Mutating an antibody against a fibronectin type-III domain-containing protein

Our target is a fibronectin type-III domain-containing protein from Flavobacteriaceae, with this sequence: MKRWILCLSLLCFSCDDITEVEDISEETLVVLAPVNDAVVITNNLTFTWEGVEAAETYHLQIATPNFASAVQIVKDTTLNTTSFATTLNNNSYQWRVRAEKSGYHTTYTTQNFRVEE

We start from this antibody Fv, numbered sequentially along each chain: VH: DVQLQESGPSLVKPSQTLSLTCSVTGDSVGRGRWSWIRKFPGNRLEYMGYVNDEGLTFYNPSLKSRISITRDTSKNQYYLDLNSVTTEDTATYYCANGVRGYWGQGTLVTVSA VL: DIVLTQSPATLSVTPGNSVSLSCRASQSDGGEVHWYQQKSHESPRLLIKYNSELNSGIPSRFRGRGRGTRFRLSINSVETEDFGMYFCQQGDNGLYTFGGGTKLEIK

The predicted pose of the binder on its target:
Amino acid sequence: MKRWILCLSLLCFSCDDITEVEDISEETLVVLAPVNDAVVITNNLTFTWEGVEAAETYHLQIATPNFASAVQIVKDTTLNTTSFATTLNNNSYQWRVRAEKSGYHTTYTTQNFRVEE
Amino acid sequence: DVQLQESGPSLVKPSQTLSLTCSVTGDSVGRGRWSWIRKFPGNRLEYMGYVNDEGLTFYNPSLKSRISITRDTSKNQYYLDLNSVTTEDTATYYCANGVRGYWGQGTLVTVSA
Amino acid sequence: DIVLTQSPATLSVTPGNSVSLSCRASQSDGGEVHWYQQKSHESPRLLIKYNSELNSGIPSRFRGRGRGTRFRLSINSVETEDFGMYFCQQGDNGLYTFGGGTKLEIK
């Protein structure tokens, strides 16, 4: 990213501090829990992931049974934290989360899991 | 810098499809989530749904059987189709990117025989 | 479904005084609340994100707080430009729900 200050006056050039938004699209979001193919034995779940340094928000979704053939998108929320707690019925699910900043985003990190209380 | 502009008919007859276009400048509809929101008489707001960067849609369950939101990244536009309208669909319709705080000016659509 | 109840429906205030607007969620797992202002014949303007984060360009006299089911928007020393409608919004469970609004008007 290149930054220039340009001043415009009778005897100087324009002053313009151009700051590009960091493109986080090549960064990878790392999930912590539930991990892929986890079987969760309680209906009260906490979803956690590692923060992406430049991120402003995170977009989290949960689908049943998965996103490709979703019968239902069960959760669809935007967060400024790295954890999300909710209650889910017994079922098979897929969850995914990505970091977002100013229209740029990581790819979704996606996990399968099942709830069997 | 980012501007959203709604366009479409101001009057639609019951049972027809309400179709609106949102034209976006200063950003790409191929990134982020692009929403439709409506405001009824009496100042009640309703979130209708979005289309995102993958072309995935999310719809308010109350509208799911009647709503379609699509996009055309080559024209930098996204669209609302609401089928089988009744007089209860009379509202001001907004396109928006709510997380980034961008809203169109709104367009009043009246559903009347 | 989550219902957001805003109170009072109308709040009359003399400029210079401070006010607090209430938003109550019907369920505690509905997520974080965002606050919008809408003046007559204008589009909604985002004031507060995620309960308490001030949106860019919004004066610091606006302050959000709350968690769970109880959320508030405070305006310290109301200015004449602040009169209009205020809405809370919550986005969770696949629903982005708006409250019914509070009208802030001059006393």
């Amino acid at each position: 990213m290149k930054r220039w200050i340009l001043c415009l006056s009778l005897l100087c050039f324009s002053c313009d501090d151009i700051t590009e938004v960091e493109d986080i699209s090549e960064e990878t979001l790392v999930v912590l829990a539930p991990v892929n193919d986890a079987v969760v034995i309680t209906n009260n779940l906490t979803f956690t992931w590692e923060g992406v340094e430049a991120a402003e928000t995170y977009h989290l979704q949960i689908a049943t049974p998965n996103f490709a053939s979703a019968v239902q998108i069960v959760k669809d929320t935007t967060l400024n934290t790295t954890s999300f707690a909710t209650t889910l019925n017994n079922n098979s699910y897929q969850w995914r989360v990505r970091a977002e900043k100013s229209g740029y985003h990581t790819t979704y990190t996606t996990q399968n899991f099942r709830v069997e209380e | 810098d980012v501007q959203l502009q709604e366009s479409g008919p101001s009057l639609v007859k019951p049972s027809q499809t309400l179709s609106l276009t949102c034209s976006v400048t200063g950003d790409s509809v191929g990134r982020g989530r692009w929403s439709w929101i409506r405001k009824f008489p009496g100042n009640r707001l309703e979130y209708m749904g979005y289309v995102n960067d993958e072309g995935l849609t999310f719809y308010n369950p109350s509208l799911k059987s009647r709503i379609s939101i699509t996009r055309d990244t080559s024209k930098n536009q996204y669209y609302l189709d609401l089928n089988s309208v009744t007089t209860e669909d009379t509202a001001t319709y907004y396109c928006a990117n709510g997380v980034r705080g961008y809203w169109g000016q709104g367009t009043l659509v009246t559903v009347s025989a | 479904d989550i219902v957001l109840t805003q109170s009072p429906a109308t709040l009359s205030v003399t400029p210079g005084n401070s006010v607090s607007l209430s938003c109550r969620a019907s369920q505690s797992d509905g997520g974080e609340v965002h606050w919008y202002q809408q003046k007559s014949h204008e589009s909604p303007r985002l004031l507060i994100k995620y309960n308490s984060e001030l949106n860019s360009g919004i004066p610091s006299r606006f302050r959000g707080r709350g968690r769970g089911t109880r959320f508030r928007l405070s305006i310290n020393s109301v200015e004449t430009e602040d009169f209009g409608m205020y809405f809370c919004q919550q986005g969770d469970n696949g629903l982005y729900t708006f409250g019914g609004g509070t009208k802030l008007e001059i006393k």

The structures and binding effects we discuss all come from computation rather than measurement.

We begin with VH p.Arg33Leu + p.Val99Asp, which one would expect to bind more weakly than the starting antibody, our first reference. Arg33, in CDR-H1, hydrogen-bonds to the target's His59 and Thr78 and forms a salt bridge with its Glu100, while Val99 in CDR-H3 has no lasting contact. Leucine can supply neither the charge nor those bonds, but the variant cannot be placed reliably, and either mutation could be responsible.

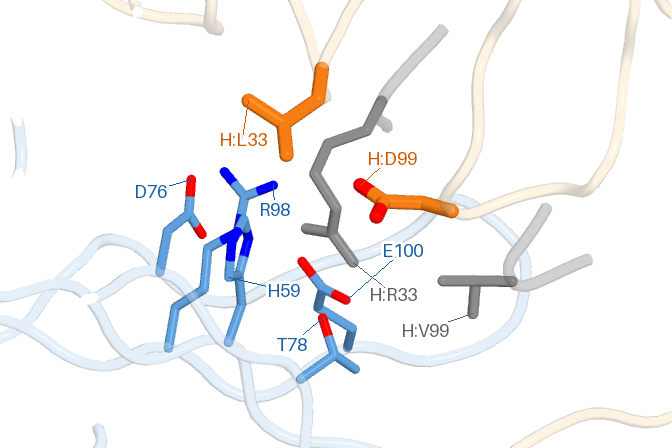
VH p.Arg33Leu + p.Val99Asp near target His59, Asp76, Thr78, Arg98 and Glu100, with old side chains in gray, new ones in orange and target residues in blue. Each close-up shows one of several predicted models, with close polar atoms joined by dashes; a bond that most other predictions lack is treated as absent in the text.

As a variant of the reference, VH p.Gly32Asp is a stronger predicted binder. The CDR-H1 glycine only grazes the target's Gly103, whereas aspartate rests against that loop residue, albeit near the like charge of target Glu100. Elsewhere, VH Phe58 gains contact with target Gln61 and Ile73, VL Asp29 pairs with target Lys75, and VL Glu53 loses its hydrogen bond to target Asn80. The benefit may therefore come from a resettling of the interface. This becomes the reference.

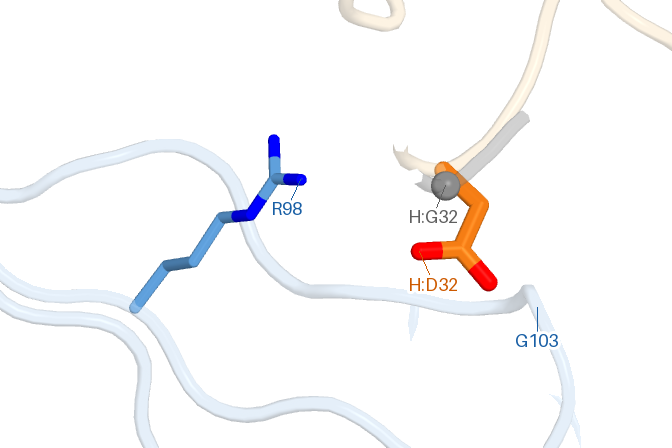
VH p.Gly32Asp with target Arg98 and Gly103.

Carrying VH p.Arg33Gln, the antibody is probably a far weaker binder than the reference, and no convincing complex emerges. Glutamine can still hydrogen-bond, but it is shorter and neutral, so it cannot reproduce the salt bridge to target Glu100. Arginine's reach and charge seem worth having, even with the target's own Arg98 close by.

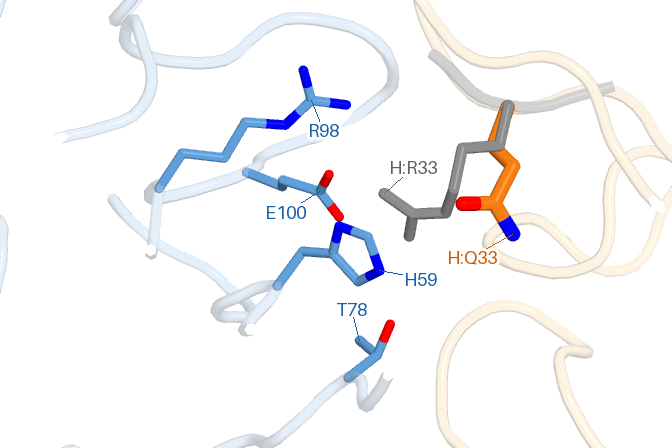
VH p.Arg33Gln, laid onto the reference pose, with target His59, Thr78, Arg98 and Glu100.

With VH p.Arg31Tyr and VL p.Glu32Leu + p.Asp92Tyr together, the modelled association is weaker than in the reference. VH position 31 trades contact with target Tyr104 for Gly103. In CDR-L1, leucine settles against target Leu79, which glutamate only brushed. In CDR-L3, Asp92 lies against target Thr77, but its replacement merely skims Lys75. Removing an acid near that lysine may hurt, though we cannot separate the mutations. Even new hydrogen bonds, from VL Asn93 and Tyr96 to target Lys75 and Asp76 respectively, do not compensate.

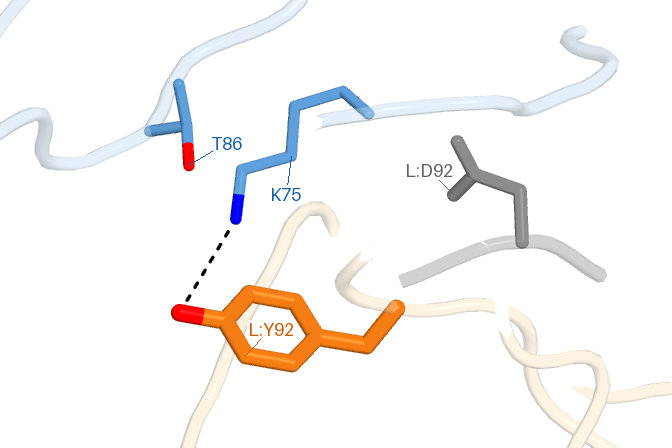
VL p.Asp92Tyr with target Lys75 and Thr86, the old binder laid onto the new pose.

Evaluating VL p.Tyr50Asn suggests much poorer binding, with no dependable placement on the target. This CDR-L2 tyrosine lies across the target's Thr57, Thr78, Leu79 and Asn80, where a strand runs into a loop. A small amide presumably cannot cover that surface as a broad aromatic ring does.

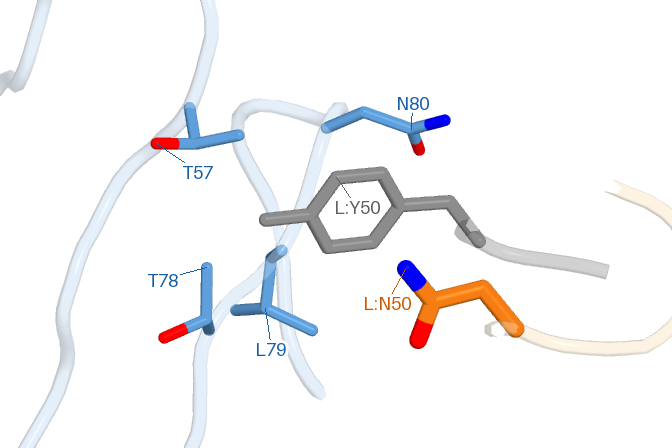
VL p.Tyr50Asn with target Thr57, Thr78, Leu79 and Asn80.

In the VL p.Gly30Asp variant, the predicted hold on the target is stronger. The CDR-L1 glycine has no persistent contact, but aspartate nestles against the target's Phe84 and Ala85 and hydrogen-bonds to the backbone of Ala85, with the main chains bonding there too. Fastening onto this strand apparently outweighs the loss of a hydrogen bond from VL Asp29 to target Thr86. We take this as our new reference.

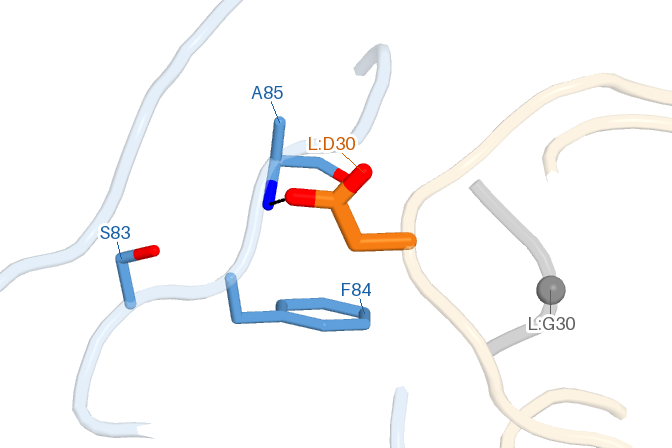
VL p.Gly30Asp with target Ser83, Phe84 and Ala85, the old binder laid onto the new pose.

One would expect VH p.Asp53Gln + VL p.Asp29Thr to bind far more weakly than the reference. Asp53, in CDR-H2, forms a salt bridge with target Arg98 and a hydrogen bond with His105. Asp29, in CDR-L1, pairs with target Lys75 and touches Phe84 and Thr86. Both replacements are neutral, and the variant's position is uncertain. Lost charge pairing is a likely cause, but we cannot say which site matters more.

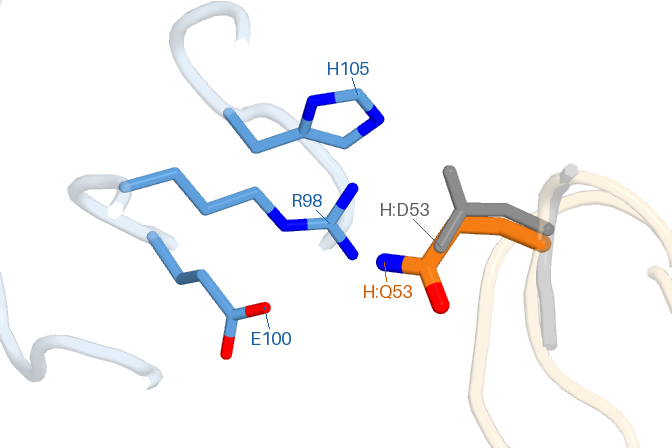
VH p.Asp53Gln, laid onto the reference pose, with target Arg98, Glu100 and His105.

As a variant of the reference, VH p.Tyr50Ser is predicted to be a much weaker binder, and it yields no trustworthy complex. This tyrosine, in CDR-H2, leans on the target's Asp76 and hydrogen-bonds to both Asp76 and Gln61. Serine keeps a hydroxyl, but without the ring it probably cannot deliver it to those partners.

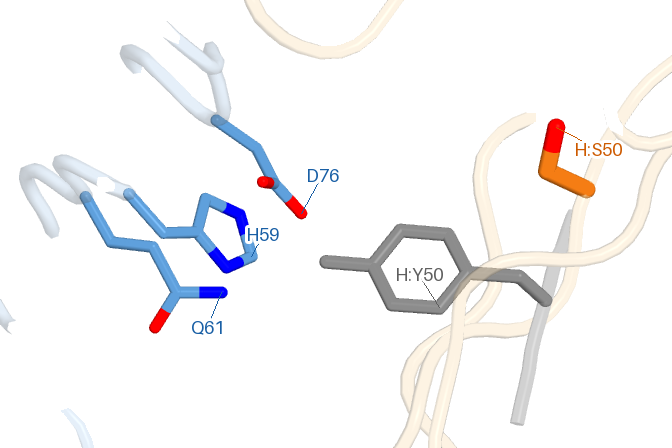
VH p.Tyr50Ser with target His59, Gln61 and Asp76.

Carrying VH p.Tyr50His + VL p.Gly91Val, the antibody is probably also a far weaker binder, again without a clear binding mode. Histidine offers a polar ring, but has less reach than tyrosine toward target Gln61 and Asp76. Valine adds branched bulk in CDR-L3, where glycine lightly touches target Asp76 and Thr77. Either change could disturb the fit.

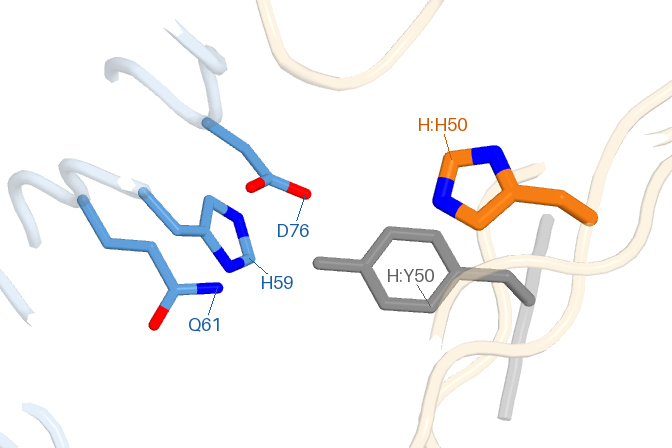
VH p.Tyr50His with target His59, Gln61 and Asp76.

In the VH p.Phe58Tyr variant, the computed interaction is far weaker than in the reference. The CDR-H2 phenylalanine sits against target Gln61 and Ile73, while tyrosine gives up that seat and only grazes Asp76. Perhaps the added hydroxyl is hard to accommodate beside the nonpolar isoleucine. VH Arg33 and VL Tyr96 gain hydrogen bonds to target His59 and Asp76 respectively, so extra bonds alone are no guarantee of improvement.

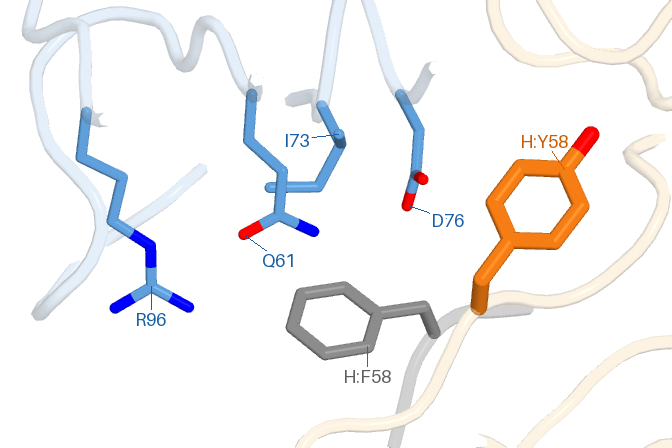
VH p.Phe58Tyr with target Gln61, Ile73, Asp76 and Arg96.

Modelling VH p.Thr57Ala with VL p.Gly91Asp + p.Gly94Asp suggests better binding. VH position 57 and VL position 94 make no regular contact before or after. VL Asp91, however, turns glycine's glancing touch into close engagement, bonding through its backbone to target Thr77, lying against Thr78 and bonding to that residue's backbone. VL Tyr96 also picks up a hydrogen bond to target Asp76. Asp91 is the most visible explanation, although it is not tested alone. All three mutations enter the reference.

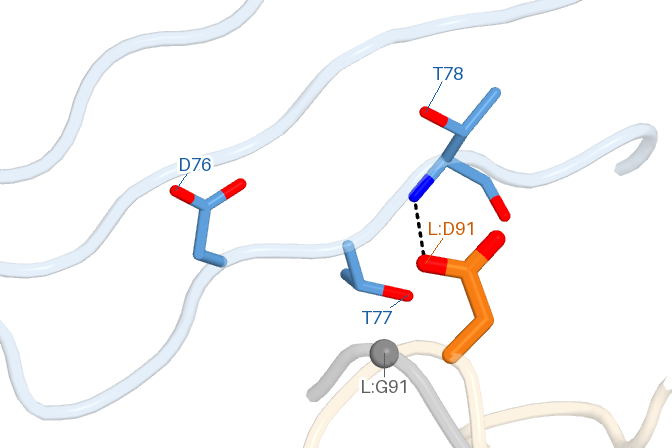
VL p.Gly91Asp with target Asp76, Thr77 and Thr78.

In the VH p.Val99Ile variant, the predicted grip is essentially unchanged. Neither side chain at this CDR-H3 position keeps in touch with the target, so an extra methylene seems to have little to act on. We keep valine.

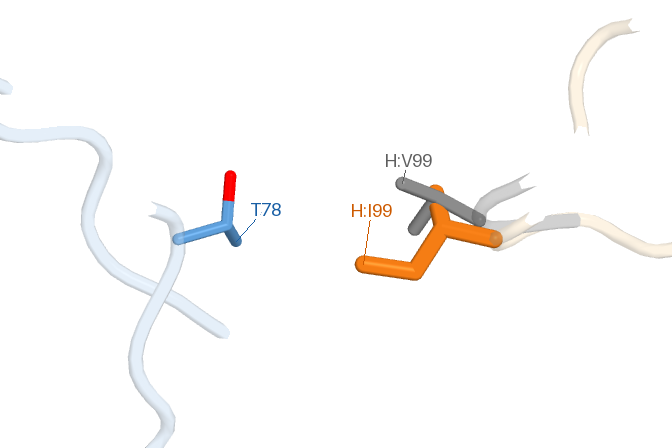
VH p.Val99Ile with target Thr78.

One would expect VL p.Asp92Tyr, now on its own, to bind far more weakly than the reference. At this stage Asp92 forms a salt bridge with target Lys75, and with tyrosine we get no reliable pose. The lost charge, the added bulk or both may be to blame. This fits the earlier setback involving the same mutation, though the background differs.

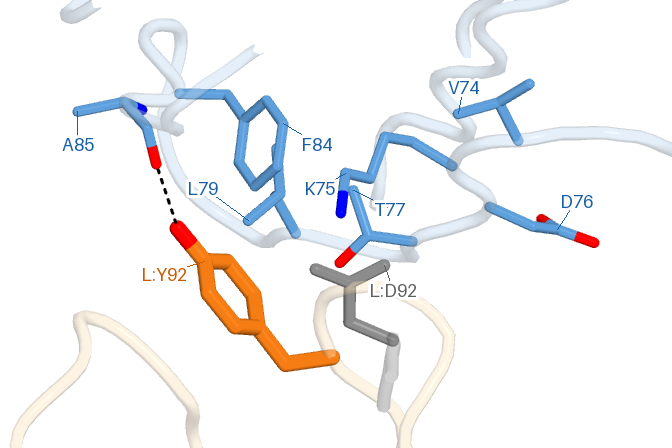
VL p.Asp92Tyr with target Val74, Lys75, Asp76, Thr77, Leu79, Phe84 and Ala85.

As a variant of the reference, VH p.Tyr50Asn is a weaker predicted binder. Asparagine makes only fleeting contact with target Asp76, and tyrosine's hydrogen bonds to Gln61 and Asp76 are gone. Nearby, VH Asp53 no longer rests against target His105. As with serine, a polar group on a short side chain appears to be insufficient.

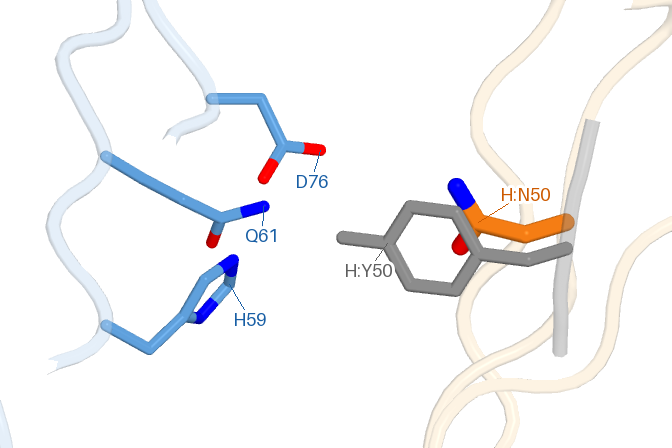
VH p.Tyr50Asn with target His59, Gln61 and Asp76.

Carrying VL p.Asp92Gly + p.Tyr96Leu, the antibody is probably a much weaker binder, and its orientation is unresolved. Glycine cannot keep the salt bridge with target Lys75, and leucine lacks the hydroxyl with which Tyr96 can bond to target Asp76. CDR-L3 thus gives up polar groups facing adjacent target residues, and we cannot apportion the cost.

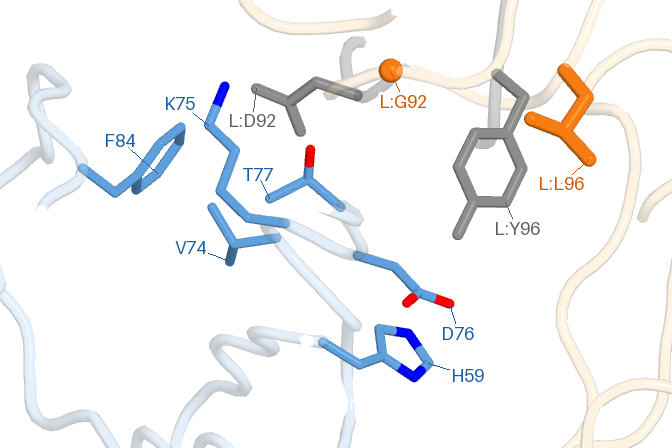
VL p.Asp92Gly + p.Tyr96Leu with target His59, Val74, Lys75, Asp76, Thr77 and Phe84.

In the VL p.Asp94Ile + p.Leu95Gln variant, the modelled association is stronger than in the reference. Contact with target Asp76 passes from position 95 to position 94: isoleucine engages where aspartate did not, and glutamine drops leucine's contact. VL Asp92 and Asn93 now make main-chain hydrogen bonds with the backbone of target Asp76, and VL Asp29 regains its bond to target Thr86. The pair may seat CDR-L3 better along the strand, perhaps helped by removing a negative charge near Asp76. Both mutations join the reference.

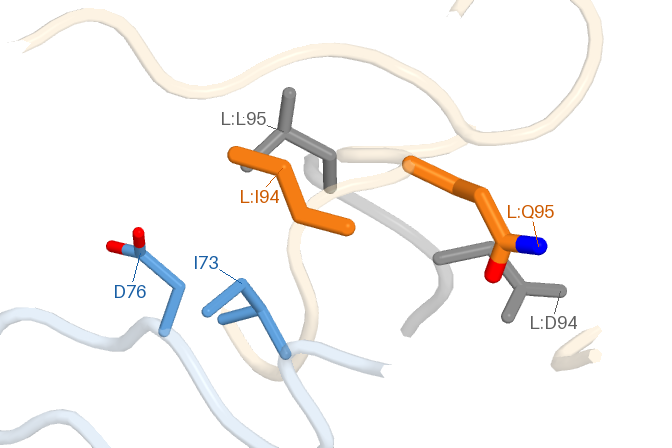
VL p.Asp94Ile + p.Leu95Gln with target Ile73 and Asp76, the old binder laid onto the new pose.

Assessing VH p.Tyr50Phe + VL p.Tyr96Ile suggests far poorer binding, with no credible docked structure. Both tyrosines lie against target Asp76 and hydrogen-bond to it, with VH Tyr50 also reaching Gln61. Phenylalanine keeps the ring without the hydroxyl, and isoleucine keeps neither. The target's carboxylate may be left short of partners, though neither mutation is isolated.

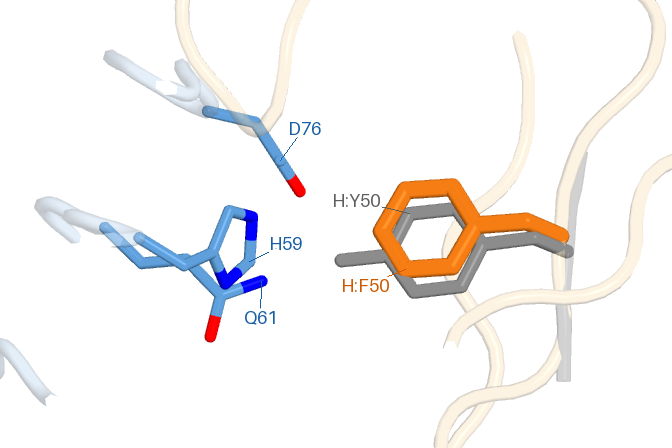
VH p.Tyr50Phe, laid onto the reference pose, with target His59, Gln61 and Asp76.

Our best design, then, carries VH p.Gly32Asp + p.Thr57Ala and VL p.Gly30Asp + p.Gly91Asp + p.Gly94Ile + p.Leu95Gln. Its interface is confidently modelled, and it is predicted to bind far better than the starting antibody.

Here is its sequence: VH: DVQLQESGPSLVKPSQTLSLTCSVTGDSVGRDRWSWIRKFPGNRLEYMGYVNDEGLAFYNPSLKSRISITRDTSKNQYYLDLNSVTTEDTATYYCANGVRGYWGQGTLVTVSA VL: DIVLTQSPATLSVTPGNSVSLSCRASQSDDGEVHWYQQKSHESPRLLIKYNSELNSGIPSRFRGRGRGTRFRLSINSVETEDFGMYFCQQDDNIQYTFGGGTKLEIK

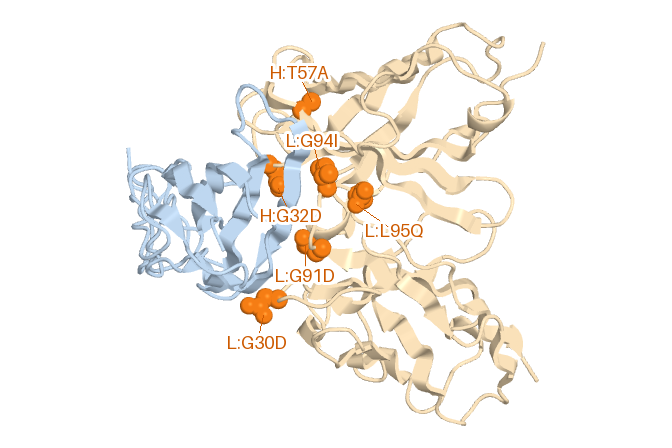
The final complex, with the target in pale blue, the binder in pale orange and side chains that differ from the start as orange spheres.

So what does this target want? The predictions favor close engagement of its strand from Lys75 to Thr78. Tyrosines at VH 50 and VL 96 meet its Asp76, while CDR-L3 bonds to the strand's backbone, with aspartates at VL 91 and 92 and with isoleucine and glutamine, favored as a pair, at VL 94 and 95. VL Asp30 extends the backbone bonding to target Ala85.

Around that strand, the predictions favor complementary charges: VL Asp29 and Asp92 for target Lys75, VH Asp53 for target Arg98, and VH Arg33 for target Glu100. VH Glu54 also pairs with target Arg96, though it is never varied. They favor aromatic cover too, from VH Phe58 over target Gln61 and Ile73 and from VL Tyr50 over target Thr57, Thr78 and Asn80.

The computed outcomes argue against neutralizing the charged partners we tested, shortening the contact tyrosines or adding a hydroxyl at VH 58. Every predicted gain involves positions that start as glycine with little or no target contact, so the predictions favor building from such positions while preserving the established anchors.